Biochemist: The target is the Activator of Hsp90 ATPase homologue 1/2-like C-terminal domain-containing protein from a Marinilabiliales bacterium.

Target sequence: MKTINIQKTIYTSANTVFSHLTEQDKLMLWFAPQVIAVPSKNTIAAFAFGSEVNFKMKITEFEKDKLLEWLCVDGKIDWLNSVVKFSLEVASEGKTVLKFRHSKLDDHEKFDLWKSSWKSYLSQLKIRCESDK

Starting nanobody, numbered sequentially: EVQLVESGGGLVQPGGSLRLSCAASGSTLSGNTVAWYRQAPGKGRELVAGIFEGGIIYYADSVKGRFTISRDNAKNTLYLQMNSLRPEDTAVYYCAFLYDPGRRGSWKLYWGQGTLVTVSS

Backbone model:
């Protein structure tokens, strides 16, 4: 099993970061072009990147402005049963540290592609959050 | 082939009502996630109301108590009853359908073409 760990400092409130992780229209700004999501624990969000890549994520942890966890429960991508965790720490007013973890991944030939893709998406998240303040 | 056709949009005065319809063909809406989204000029597409997995019904805070989502399985049609309309409700309204035939990764998201709702004096 392999794990992707990424940390980002985002110069905005934890509330702004959390809203971009949980709200459908904001998820569409940095992550997936098609999203159906409800910001509530035990619901299943669906993400689609055209016709070739999709997945469903069950929200397994939901602590407003602090913690979001997804379990992959379906999809064309080889992420089944993997866990994505977004942890937010307030460093100071207007400064949030995001700790990202995607764990329980198989030792897959695409692992390095997934890691670089997550780095790119989280950079976009930072840009969008800092623009929305 | 799944097709979604929205209707029922139009011009209405503040405080008025409209009923939007989304007729589906090529698959049944029953048992699948269905939702209404809207997009105002210059804004992102936001979830308005949906019927989700497990029969969970969700409304955005901005529309709670004013809008009602419903589904008529016999007519294979999704509805949005919009009451007490406000200028801020002006948007193109889209029907969304998560079609899931049951095989891993075979589900798809479908969108209708949209119907315009304008709330203005």
């Amino acid at each position: 099993m392999k794990t992707i760990n990424i940390q980002k400092t985002i110069y905005t409130s934890a509330n702004t970061v959390f809203s971009h992780l949980t709200e459908q229209d904001k998820l569409m700004l940095w992550f997936a072009p098609q999203v159906i999501a409800v910001p509530s624990k035990n619901t299943i969000a669906a993400f689609a990147f055209g016709s070739e890549v999709n997945f469903k994520m069950k929200i397994t942890e939901f602590e407003k402005d602090k913690l979001l966890e997804w379990l992959c429960v379906d999809g064309k991508i080889d992420w089944l049963n993997s866990v994505v965790k977004f942890s937010l720490e307030v460093a100071s007013e207007g400064k949030t540290v995001l700790k990202f973890r995607h764990s329980k991944l198989d030792d897959h030939e695409k692992f390095d592609l997934w890691k670089s893709s997550w780095k790119s998406y989280l950079s976009q998240l930072k840009i969008r959050c800092e623009s929305d303040k | 082939e799944v097709q979604l056709v929205e209707s029922g949009g139009g011009l209405v005065q503040p405080g008025g009502s409209l009923r939007l319809s989304c007729a589906a063909s090529g698959s049944t809406l029953s048992g699948n996630t269905v939702a209404w989204y809207r997009q105002a000029p210059g804004k992102g597409r936001e979830l308005v109301a949906g019927i989700f997995e497990g029969g969970i019904i969700y409304y955005a805070d901005s529309v709670k108590g004013r809008f009602t989502i419903s589904r008529d399985n016999a007519k294979n049609t999704l509805y949005l009853q919009m009451n007490s309309l406000r200028p801020e409700d002006t948007a193109v309204y889209y029907c969304a359908f998560l079609y899931d035939p049951g095989r891993r990764g075979s589900w798809k998201l479908y969108w209708g073409q949209g119907t315009l709702v304008t709330v203005s004096s």

Structural biologist: All structures and binding outcomes here are computed, and none has been checked by experiment.

Biochemist: The first round changes the nanobody by F52M+W107F. What do the old residues touch?

Structural biologist: In CDR2, F52 rests on target V38. In CDR3, W107 covers target A46, F47, N54, F55 and K56 and hydrogen-bonds to D74. Computed binding goes up, making this the incumbent. M52 stays on V38, F107 keeps most of its patch without the hydrogen bond, and binder E53 gains a salt bridge to target K56. The smaller ring may fit better, but neither change is tested alone.

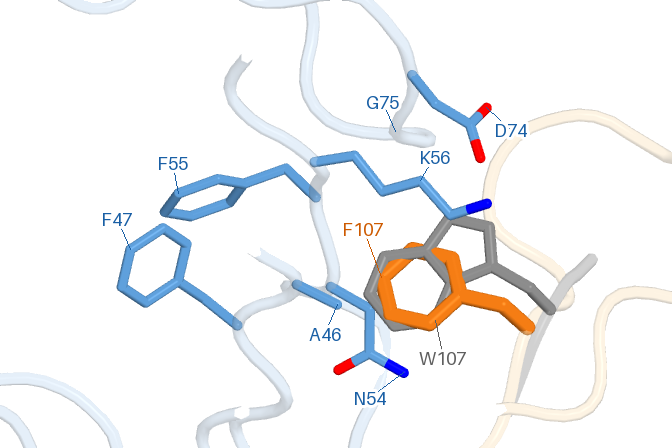
W107F beside target A46, F47, N54, F55, K56 and D74, with the old side chain gray, the new one orange and target residues blue. Only one of the repeated predictions is pictured each time, with dashes for its possible hydrogen bonds; some don't hold up in repeat predictions, and the text doesn't count them.

Biochemist: What about E53R+Y58I, both in CDR2?

Structural biologist: Besides that salt bridge, E53 touches target I44, while Y58 lies against target V38 and P39. Computed binding goes down sharply, and no reliable bound structure emerges. Arginine may repel K56, and isoleucine may be a poor substitute for a flat ring.

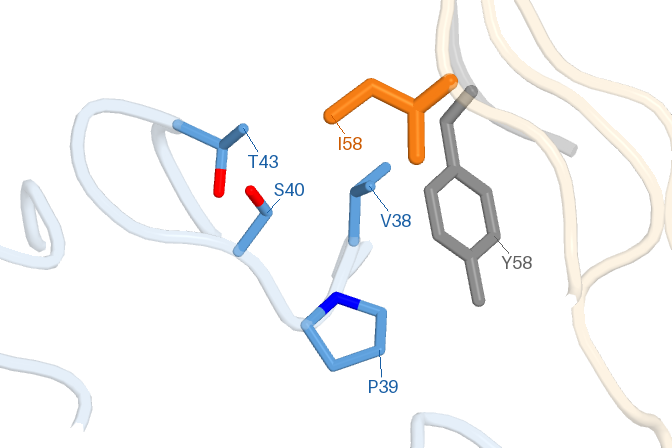
Y58I beside target V38, P39, S40 and T43.

Biochemist: And A96L, in CDR3?

Structural biologist: A96 only grazes target I36. The change is expected to help and is kept. L96 sits against I36, which binder M52 now also reaches, although binder L98 leaves target A46. The longer side chain probably fills space beside this hydrophobic strand residue.

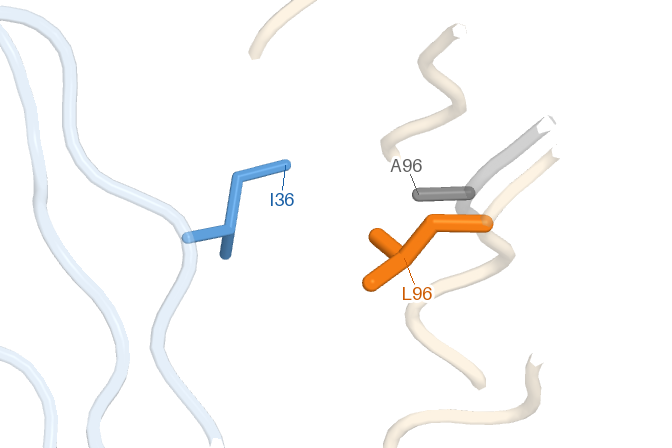
A96L beside target I36.

Biochemist: How does T33P+Y99D fare?

Structural biologist: T33, in CDR1, leans on target I36, and Y99, in CDR3, has no lasting contact. Computed binding goes up, so both join the incumbent. P33 only brushes I36 and D99 has no steady partner, so their own contacts don't explain it. The loops may settle differently: binder I56 meets target T43, binder L98 meets I36, and binder L109 forms a backbone hydrogen bond to target Q34.

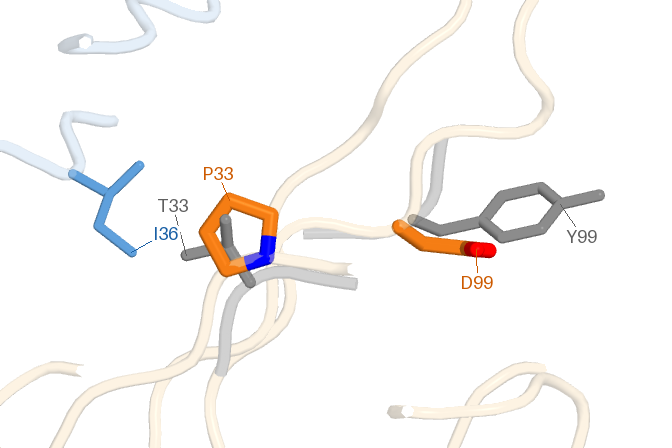
T33P+Y99D, with target I36 drawn.

Biochemist: What happens with Y58A?

Structural biologist: It removes the ring lying on target V38 and P39. That is expected to hurt, and the incumbent stays. A58 keeps V38 but loses P39, and the new contacts of binder I56 and L98 disappear. Aromatic rings stack well against proline, which alanine is probably too short to reach.

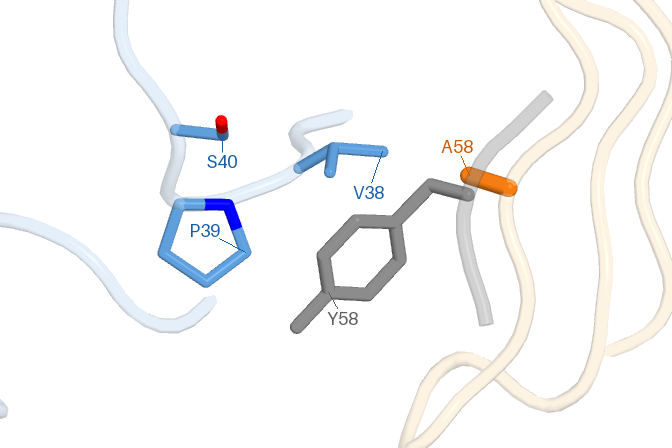
Y58A beside target V38, P39 and S40.

Biochemist: Next is E53W+S106D.

Structural biologist: E53 touches target I44 and pairs with K56, while S106, in CDR3, skims target K76. Computed binding holds about level, so neither is kept. W53 lies against I44 and K56, and D106 forms a salt bridge with K76. Gaining one ion pair may simply offset losing another.

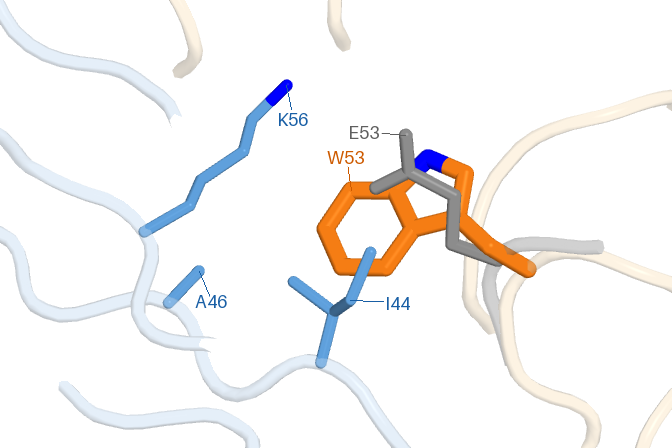
E53W beside target I44, A46 and K56.

Biochemist: What does D100L do?

Structural biologist: D100, in CDR3, forms a salt bridge with target K56 but sits near the like-charged target D74. Computed binding goes down steeply. L100 touches K56 without balancing its charge, and binder R104 loses its hydrogen bond to the target's G75 backbone. The salt bridge apparently outweighs any repulsion, and the incumbent keeps it.

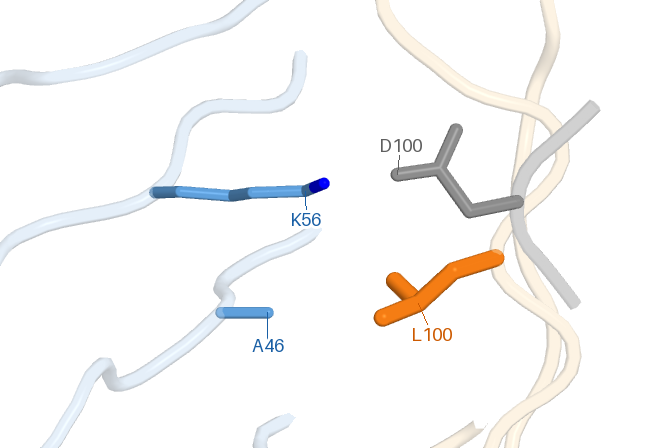
D100L beside target A46 and K56.

Biochemist: And Y58I+S106R?

Structural biologist: Y58 covers target V38 and P39, and S106 is just within reach of target K76. The pair is expected to hurt badly, and the nanobody cannot be placed with confidence. Arginine may repel K76, but both designs carrying Y58I suffer, and Y58A already points to the ring's value.

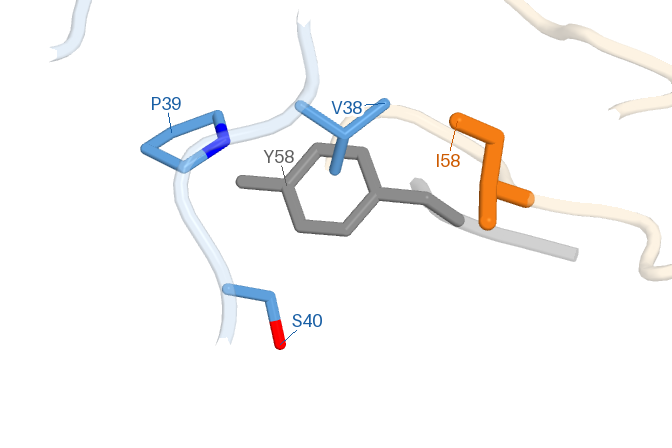
Y58I beside target V38, P39 and S40.

Biochemist: How about E53Y+P101Y?

Structural biologist: E53 still contacts target I44 and K56, while P101, in CDR3, has no steady partner. Up goes computed binding, giving a new incumbent. Y53 lies against both residues and hydrogen-bonds to K56. Tyrosine plausibly suits lysine, with a ring for its carbon chain and a hydroxyl for its amine. Y101 makes no lasting contact, but it could affect the loop's shape, so the credit stays unassigned.

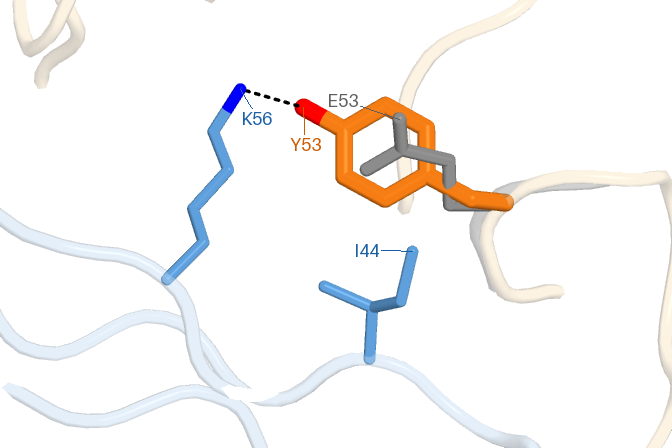
E53Y beside target I44 and K56.

Biochemist: Then comes R104Y+F107V, both in CDR3.

Structural biologist: R104 hydrogen-bonds to the target backbone at G75 and I77. F107 covers target A46, F47 and N54 through K56. Computed binding goes down a long way, and the pair is dropped. Y104 finds no stable partner, and V107 merely skirts target Q34, A48 and N54. Tyrosine probably cannot match arginine's reach to backbone oxygens, nor valine fill the ring's space; either could account for the loss.

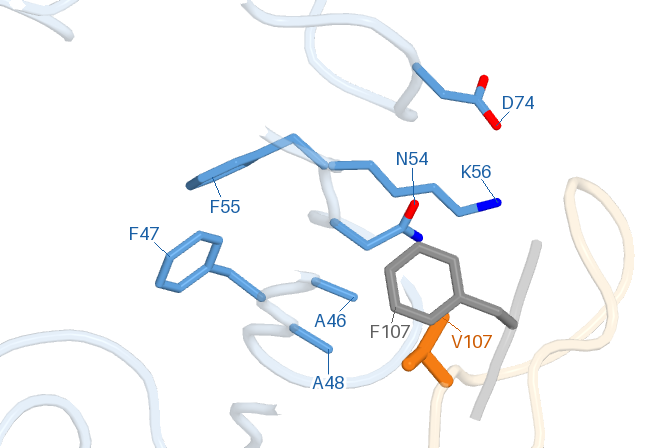
F107V beside target A46, F47, A48, N54, F55, K56 and D74.

Biochemist: What about D100G alone?

Structural biologist: D100 supplies the incumbent's salt bridge to target K56. Removing it is expected to hurt greatly. G100 has no steady contact, and binder R104 again lets go of target G75. Since leucine does the same, the aspartate seems both to pair with K56 and to hold CDR3 in position.

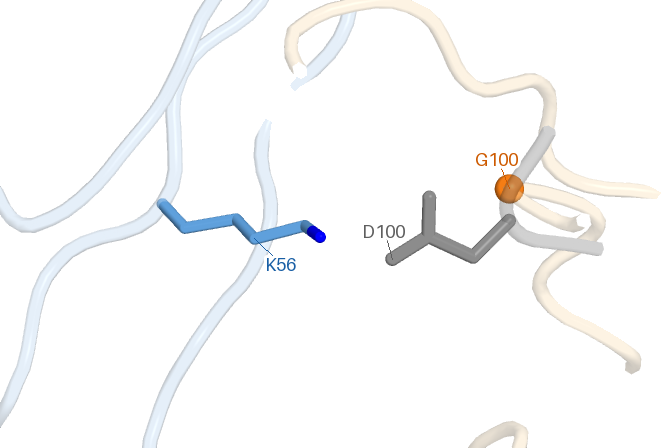
D100G beside target K56.

Biochemist: And Y53D+L109V?

Structural biologist: Y53 contacts target I44 and K56, and L109, in CDR3, lies along the target strand at Q34, V35 and I36. Computed binding goes down heavily, with no trustworthy complex to inspect. Both side chains shrink, so lost hydrophobic contact is a plausible cause, even though aspartate could in principle pair with K56.

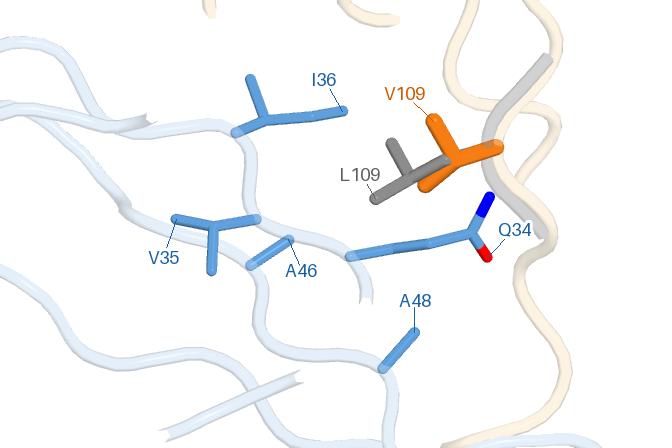
L109V beside target Q34, V35, I36, A46 and A48.

Biochemist: Where does Y58R+D100S lead?

Structural biologist: It replaces the ring on target V38 and P39 and the acid paired with target K56. This is expected to hurt severely, and the binding arrangement becomes uncertain. Each position has already proved sensitive alone, so both losses may contribute.

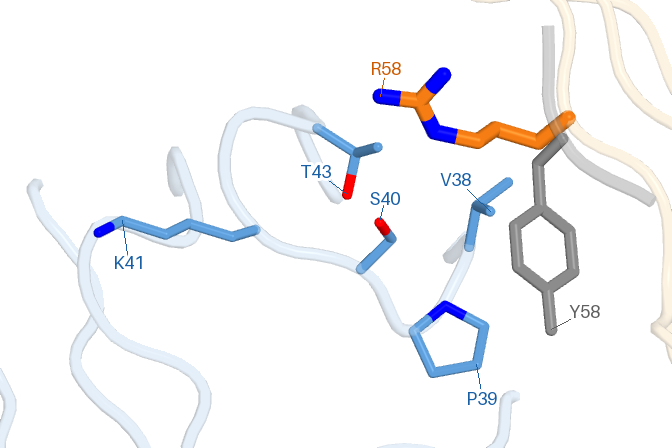
Y58R beside target V38, P39, S40, K41 and T43.

Biochemist: What does L109F do?

Structural biologist: L109 runs along target Q34, V35 and I36. Computed binding goes down, and leucine stays. F109 keeps those contacts and adds target A46 and A48, but binder L98 comes off I36. The ring may crowd its neighbours; touching more of the target is no guarantee of a better fit.

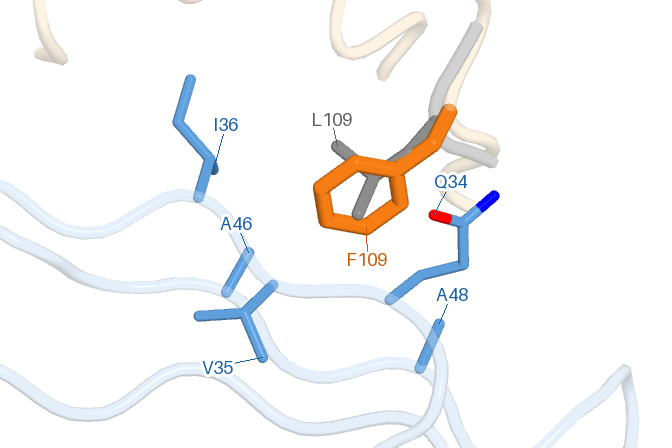
L109F beside target Q34, V35, I36, A46 and A48.

Biochemist: And P33A+I56L?

Structural biologist: P33 lightly touches target I36, and I56, in CDR2, rests on target T43. Conservative as they look, together they are expected to hurt a great deal, and no dependable complex is predicted. Proline's rigidity or isoleucine's branching could matter, but this round cannot separate them.

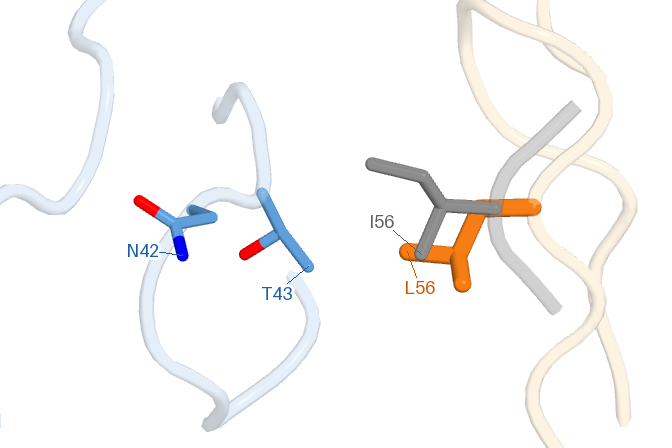
I56L beside target N42 and T43.

Biochemist: How does A35W+Y53Q turn out?

Structural biologist: A35, in CDR1, grazes target I36, and Y53 lies against target I44 and K56. Computed binding goes far down, leaving no convincing bound structure. Tryptophan may be too bulky for alanine's place, and glutamine gives up the ring. The incumbent stands.

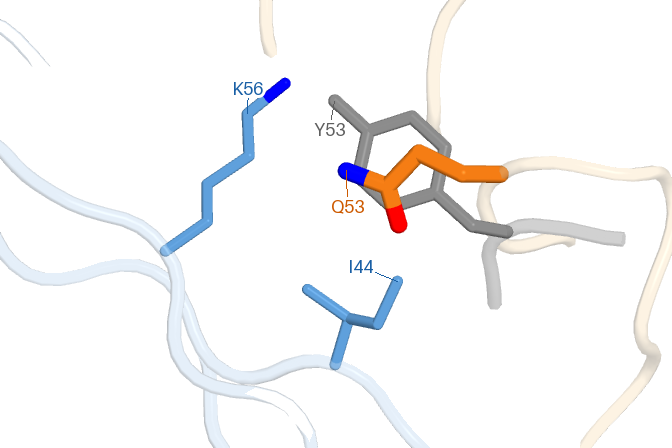
Y53Q beside target I44 and K56.

Biochemist: What about P33G?

Structural biologist: P33 has only its glancing contact with target I36. The change is expected to hurt badly, and the nanobody's placement becomes unreliable. So faint a contact hardly explains that. Threonine and proline both restrict the backbone more than alanine or glycine, so this position may help shape CDR1.

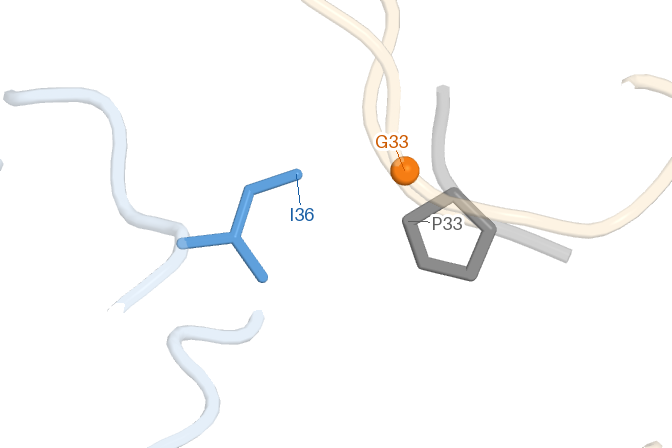
P33G beside target I36.

Biochemist: Which design comes out best overall?

Structural biologist: The incumbent from round nine, carrying T33P+F52M+E53Y+A96L+Y99D+P101Y+W107F. Its computed binding is far above the start's, and its interface is confidently predicted.

Final sequence: EVQLVESGGGLVQPGGSLRLSCAASGSTLSGNPVAWYRQAPGKGRELVAGIMYGGIIYYADSVKGRFTISRDNAKNTLYLQMNSLRPEDTAVYYCLFLDDYGRRGSFKLYWGQGTLVTVSS

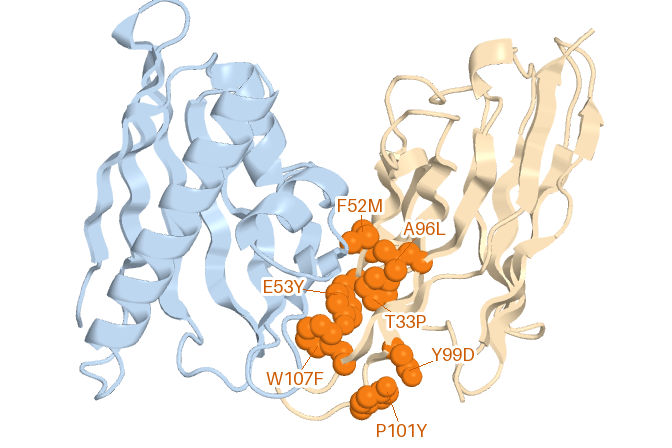
The final complex, with the target pale blue, the binder pale orange and side chains that differ from the start as orange spheres.

Biochemist: So what does this target want from a binder?

Structural biologist: The predictions favor aliphatic side chains along the target's Q34 to I36 strand, supplied by binder L96, L98 and L109, and a ring at binder 58 against target V38 and P39. Target K56 is best served by an acid at binder 100, the clearest single requirement.

With less certainty, since these changes come in pairs, they favor tyrosine at binder 53 against target I44 and K56, an aromatic at binder 107 over target A46, F47 and N54 through K56, and arginine at binder 104 for the target's G75 and I77 backbone. Binder P33 is worth keeping, probably for loop shape.

Avoid neutralizing binder 100, removing the ring at 58, putting glycine at 33 or enlarging 109 to phenylalanine. Treat new positive charges facing target K56 or K76, and bulk at binder 35, with caution.